# Editing a minibinder against an Aspergillus fibronectin type-III protein

An exposed β-strand poses a particular chemical problem: its backbone needs hydrogen-bond partners, while its side chains can set grease right beside charge. The site on this target, a fibronectin type-III domain-containing protein from Aspergillus, was such a strand with its neighboring loops.

Target sequence: MSTPSEPESSSFPSIEVQLNLPTLSAAFSSPIAVPVRVSVRNTGKTCLTVLRWGSPLDPHANILGLFEIRHAESGEPVTLDTIKLSRKLPPSAKELVEIPPSSSVVVEVTLPRVPLVEGHRYTIQAKGRWHAIWAQRLSAVTPQHLENLSTAKRGEFSSPAVPIQQFEQ

Starting binder, 66 residues: MKKEEFKVKLNNGRYGYLEIEEYEDYVSLKFETEVVEVSVTVPKDKDFSIPFEDDDFSLKFIFKKQ

A model of the two together, with the target as the first chain:
């Protein structure tokens, strides 16, 4: 079960978000860029097409506040620099991502300027919302679907929290 | 509060509008085009740096602690 620490009842059950990180370099200066490999998996039997806005598939995912880094012991959040981004409707078809059944879309998201302290332990988790999900192939999403997102399904996503690993010095 | 506004011609020949509002403890920026709005609130007591790239423009928000 791909449960976040606090699953919402509104989670979209056939989409799983998972994070994988490389071990960070031993001698780093804070703040540091943190690369995150994000896997978005369709665990269901039907094709899904998602609007990438505000999701890990967003070209700006790294600065939209989707990723939460916490001190591992205290649970205190690490403050990250983020922006608020609002896109005007309707979305164009280029904002759609098809995720076939049992398939994953994998992206690399690099968080800029994360104020990690060497030797401290941290976790990272992705949380957010799918603004539009269609149980359709990309080619079946019509201009009419894009003009009226109220007919699309929505859902939250929450990845498992994973440790940020660092080389020993 | 001090407010400044700028009209910016984009690479595609259309316009973006930058609004900067300064408050006692923070600065608020808003950049708006026909397709997106980017908003940033920067506390004055910390460094802040974010690059933003779009098809029609690039922004880099850099603030140094005062």

All structures and binding effects here came from modelling, and none was measured in an experiment.

At the start, binder V35, E37 and S39 paired backbone to backbone with target K88, S86 and K84, while the binder's fifth strand lay against target H60, I63 and D81 through L85. Each design was compared with the parent sequence, the best up to that point. Edited positions always belong to the binder.

## Design 1: K46F/D47Q

In a binder loop, K46 grazed target T79 and D47 grazed target D81. The design underperformed in silico. F46 settled against target I63, D81, T82 and I83, and Q47 reached target R113, but binder S49 lost its contacts with D81 and R113. The new ring may have disturbed the existing fit.

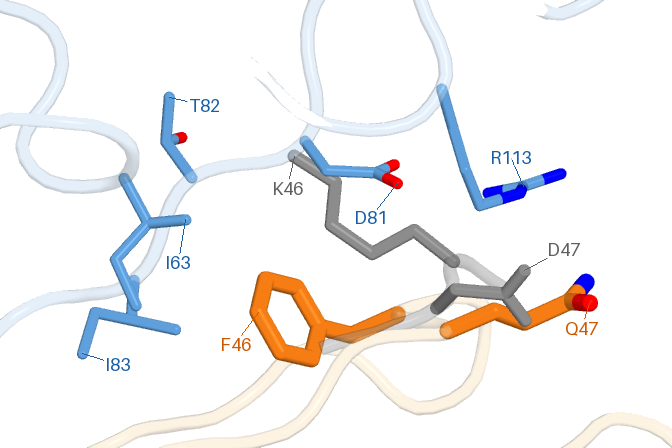
K46F/D47Q near target I63, D81, T82, I83 and R113, with the old binder laid onto the new pose (old side chains gray, new ones orange, target residues blue). In every panel, a dashed line is a polar contact in that particular model; the text follows the consensus of the predictions, so the two can differ.

## Design 2: E37V/D47Q

E37, in the fourth strand, paired with the backbone of target S86, and D47 lay at the edge of target D81. The calculation ranked the design about level with the parent sequence, which was retained. V37 kept the pairing, as main-chain bonds allow, and Q47 remained peripheral. Binder S49 again lost its contacts, so that loss alone probably did not explain design 1.

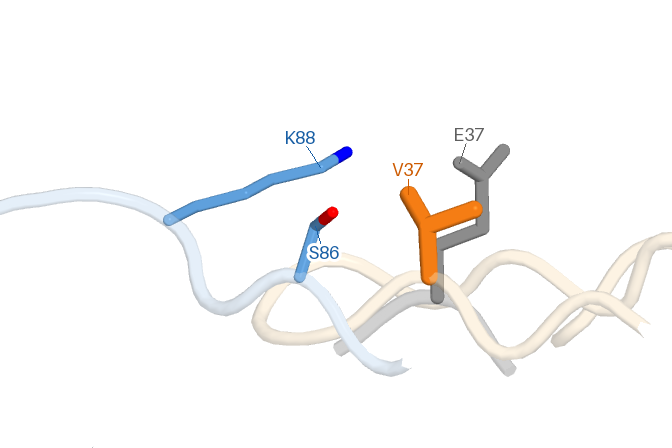
E37V beside target S86 and K88.

## Design 3: E37S/V38Y

Next to the E37 backbone pairing, V38 rested against target I83. This variant was predicted to bind far more weakly. S37 still paired with target S86 and Y38 still met I83, while binder S49 lost its contacts. Since position 37 had tolerated valine, the likelier cause was a tyrosine too bulky for the space at 38.

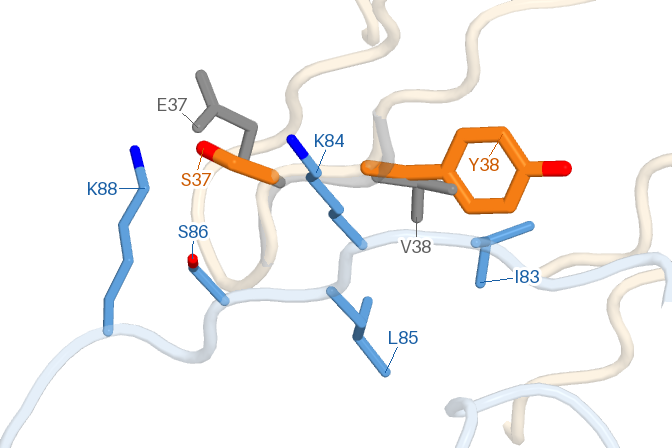
E37S/V38Y along target I83, K84, L85, S86 and K88.

## Design 4: V40I/E53G

V40, in the fourth strand, touched target I83, and E53, in the fifth, hydrogen-bonded through its backbone to target H60. The calculation disfavored the pair. I40 stayed on I83 and binder E37 gained contact with target K88, but G53 only brushed H60. Flexible glycine may have loosened the strand, although crowding by isoleucine could not be excluded.

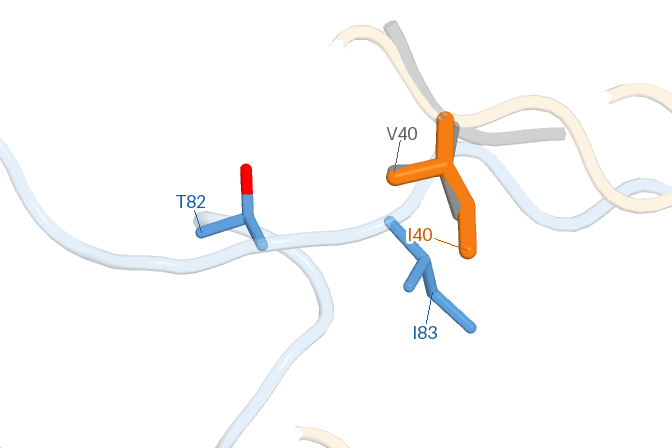
V40I near target T82 and I83.

## Design 5: F48I/D55S

F48, in the fifth strand, leaned on target D81, and loop residue D55 formed a salt bridge with K94 in a target helix. The design ranked lower. I48 still touched D81, S55 found no lasting partner, and binder S49 lost its contacts. Either the missing ring or the broken bridge could have been responsible.

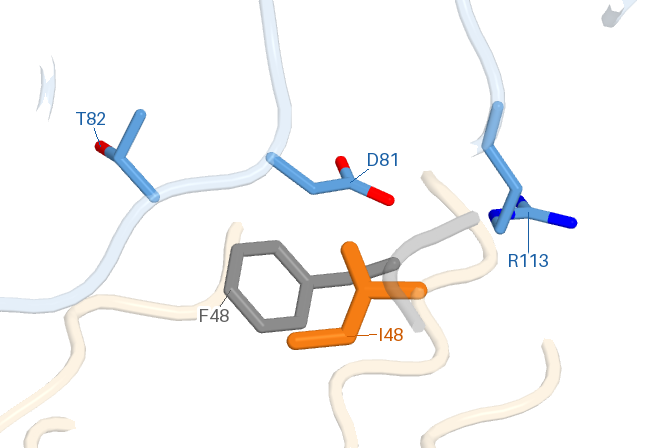
F48I near target D81, T82 and R113.

## Design 6: E34D/F52L

Loop residue E34 skimmed target K88, while F52, in the fifth strand, covered target H60, I83 and L85. Predicted binding was essentially unchanged, and the parent sequence stayed. D34 remained marginal. L52 held H60 and I83 but let go of L85, and binder I50 lost target T82. A smaller hydrophobic side chain apparently covered enough of this patch.

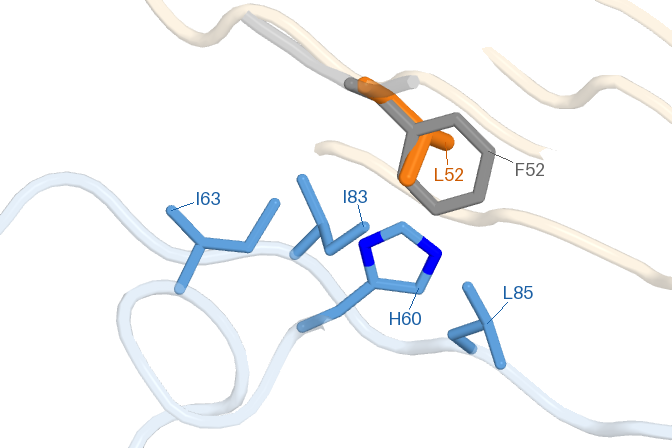
F52L among target H60, I63, I83 and L85.

## Design 7: K46R/S49Q

K46 made only glancing contact with target T79. S49, in the fifth strand, hydrogen-bonded through its backbone to target D81 and touched target R113. The design outperformed the parent sequence in silico, and both edits were carried forward. R46 formed a salt bridge with D81 and rested against T79, while Q49 kept the serine's contacts. Arginine's long reach and broad guanidinium group suit a carboxylate, making the bridge a plausible cause, though neither edit was tested alone.

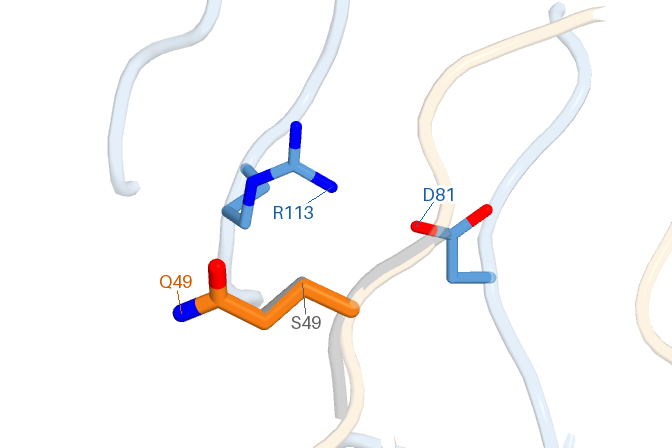
S49Q beside target D81 and R113.

## Design 8: E32I/D55A

E32, in the third strand, formed a salt bridge with target K88, as D55 did with target K94. The calculation showed no clear preference, so neither edit was kept. Both bridges vanished, along with the bond from binder T33 to K88 and the contact of binder V36 with target R87. Exposed ion pairs compete with water, and these may have contributed little. That also shifted suspicion in design 5 toward F48I.

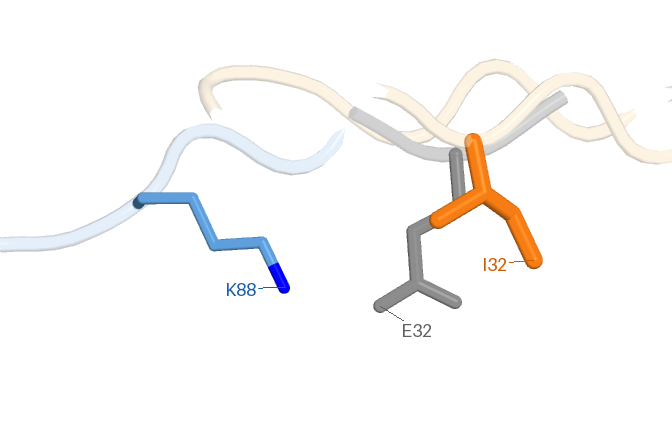
E32I near target K88.

## Design 9: T33E/F52S

Loop residue T33 hydrogen-bonded through its backbone to target K88, and F52 lay over target H60, I83 and L85. The variant ranked far lower. E33 preserved the bond, but S52 made no lasting contact. Binder P51 and F57 picked up target P112 and H60, while binder V36 and D55 lost their partners. Given that leucine had been tolerated, serine was probably too small and polar to cover the patch.

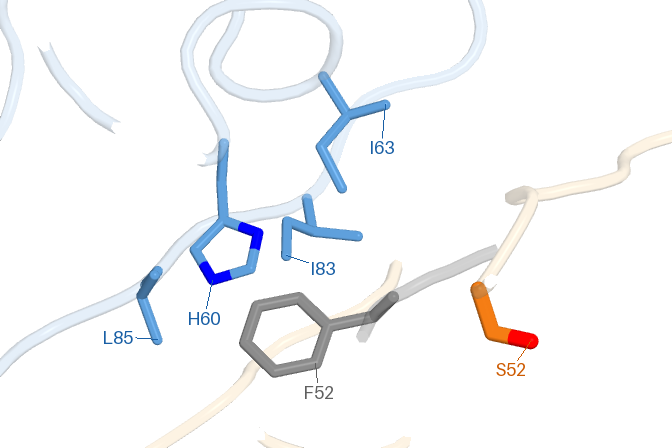
F52S among target H60, I63, I83 and L85.

## Design 10: S39E/F52Y

S39, in the fourth strand, paired with the backbone of target K84, and F52 spanned target H60, I83 and L85. The design was predicted to bind more tightly and became the parent sequence. E39 kept the pairing and added contact with K84, while Y52 retained the phenylalanine's partners. A longer, acidic side chain may suit the neighboring lysine, although no salt bridge appeared. The gain could not be assigned to either edit.

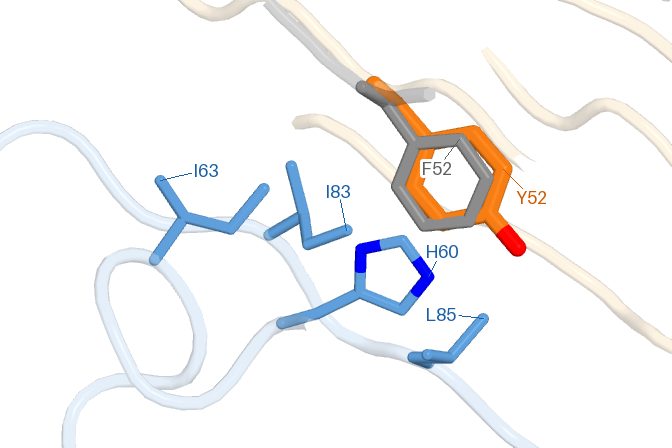
F52Y among target H60, I63, I83 and L85.

## Design 11: V36A/F48Y

V36, in the fourth strand, lay against target R87, and F48 against target D81. Together the edits were disfavored by the calculation. Both contacts persisted, and Y48 added a hydrogen bond to the backbone of target T82. The contacts did not explain the decline; alanine may have buried less surface, or the hydroxyl may have cost more to desolvate than its bond repaid.

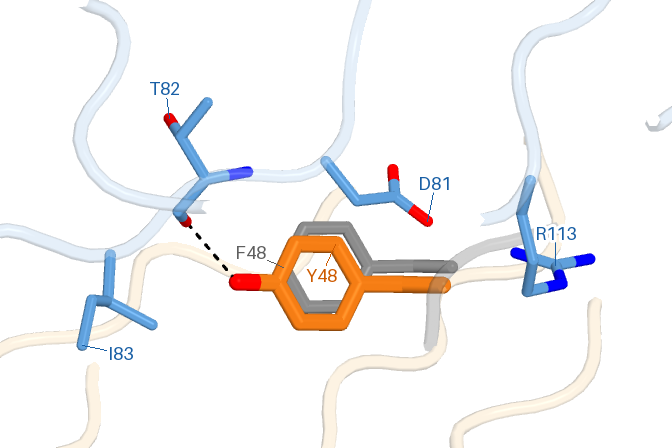
F48Y near target D81, T82, I83 and R113.

## Design 12: V35D/R46K

Loop residue V35 paired with the backbone of target K88, while R46 touched target T79 and bridged to target D81. This combination underperformed in silico. D35 kept the pairing, but K46 lost the bridge and only grazed T79. That fitted the reading of design 7, in which equal charge did not make lysine equivalent to arginine, though V35D may have shared the cost.

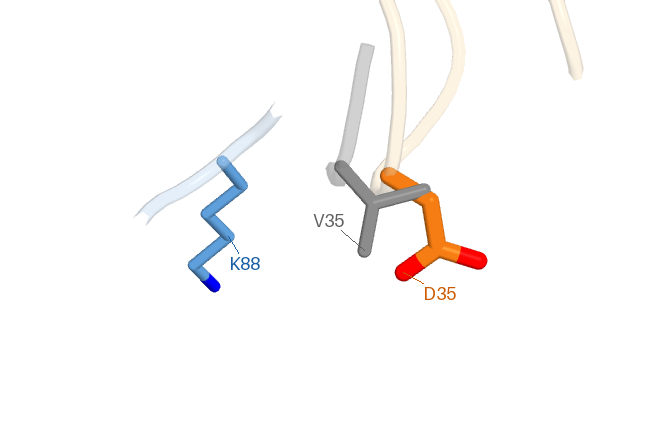
V35D beside target K88.

## Design 13: E34T/R46I

E34 sat at the fringe of target K88, and R46 engaged target T79 and D81. The calculation strongly disfavored the design. T34 stayed peripheral, I46 had no stable partner, and binder V36 gained contact with target L85. Short, uncharged isoleucine cannot replace arginine's salt bridge, which probably accounted for much of the drop.

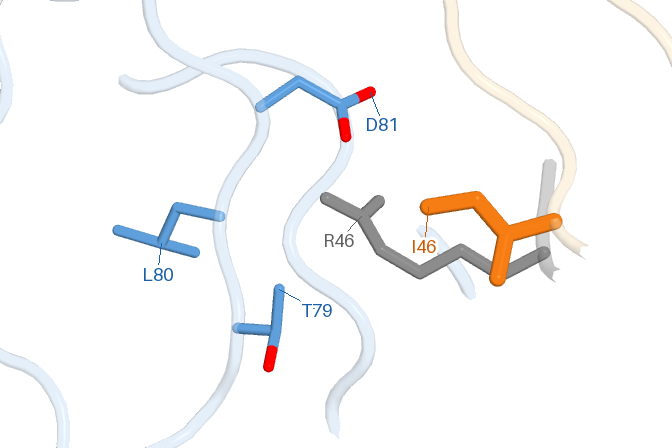
R46I near target T79, L80 and D81.

## Design 14: V38Y/F48Y

V38 was seated on target I83 and F48 on target D81. The double tyrosine variant ranked far below the parent sequence. Y38 still touched I83, Y48 again bonded to the target T82 backbone, and binder V36 reached target L85. The contacts showed no obvious defect, but both designs containing V38Y had fallen steeply, suggesting limited room at 38.

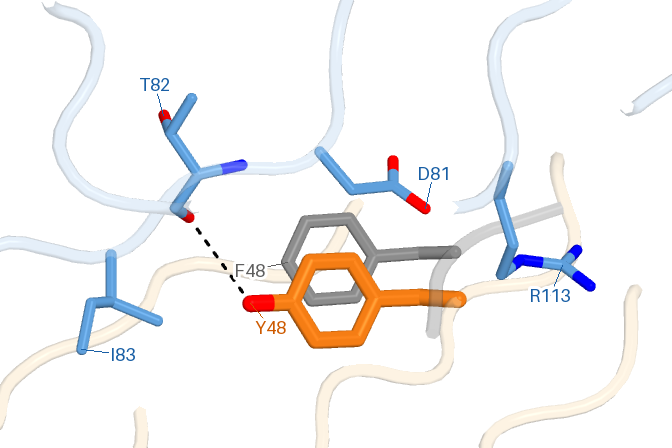
F48Y with target D81, T82, I83 and R113.

## Design 15: T33A/V38N

T33 offered a backbone hydrogen bond to target K88, and V38 a nonpolar contact with target I83. Predicted binding was much weaker. The model could not place this binder reliably, so no new contacts could be read. Asparagine is near valine in size but polar and a poorer strand former, suggesting that 38 needed hydrophobicity as well as compactness. An effect of T33A remained possible.

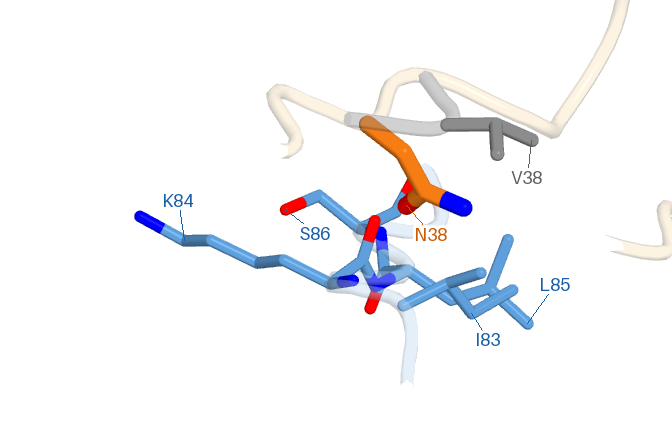
V38N near target I83, K84, L85 and S86, with the variant laid onto the earlier design's pose.

## Design 16: E34L/D54V

E34 brushed target K88, and D54, in the fifth strand, brushed target H60. The design ranked lower. Both replacements remained marginal, and binder V36 gained target L85. The contacts offered no clear explanation, though trading acids for hydrophobic groups at the rim may have sacrificed solvation or long-range attraction.

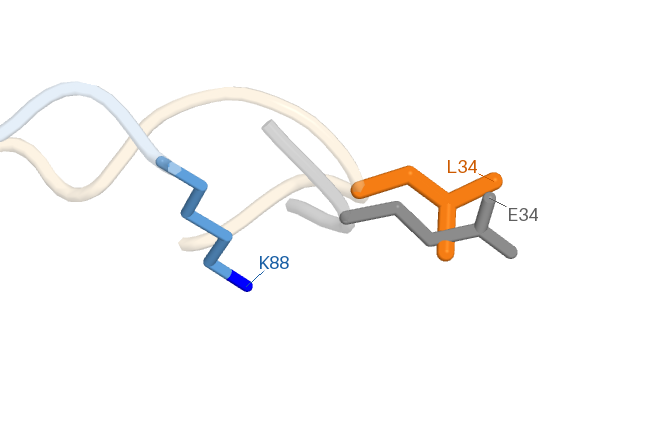
E34L near target K88.

## What the target wants from a binder

Design 10, carrying S39E/K46R/S49Q/F52Y, was the best overall. It ranked above the starting binder and had a confidently modelled interface.

Final sequence: MKKEEFKVKLNNGRYGYLEIEEYEDYVSLKFETEVVEVEVTVPKDRDFQIPYEDDDFSLKFIFKKQ

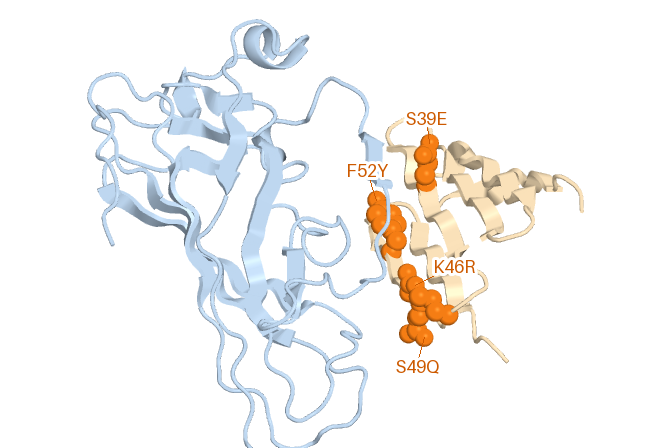
The final complex, with the target pale blue, the binder pale orange and side chains that differ from the start as orange spheres.

The predictions favored a binder that paired its backbone at 35, 37 and 39 with target K88, S86 and K84, and surrounded target I83 with V38, V40, I50 and residue 52. Position 38 appeared to need a compact, nonpolar side chain. Position 52 appeared to need a sizeable, mostly hydrophobic one: phenylalanine, tyrosine or leucine. Around target D81, the preferred arrangement was arginine at 46 for the salt bridge, phenylalanine at 48 and a backbone bond from 49. Glutamate at 39 and glutamine at 49 belonged to favored pairs, while the bridges from 32 and 55 seemed dispensable.

Because edits came in pairs, these assignments remained inferences. The calculations argued most strongly against tyrosine or asparagine at 38, serine at 52 and isoleucine at 46, and gave no encouragement to glycine at 53 or hydrophobic replacements at 34 and 54.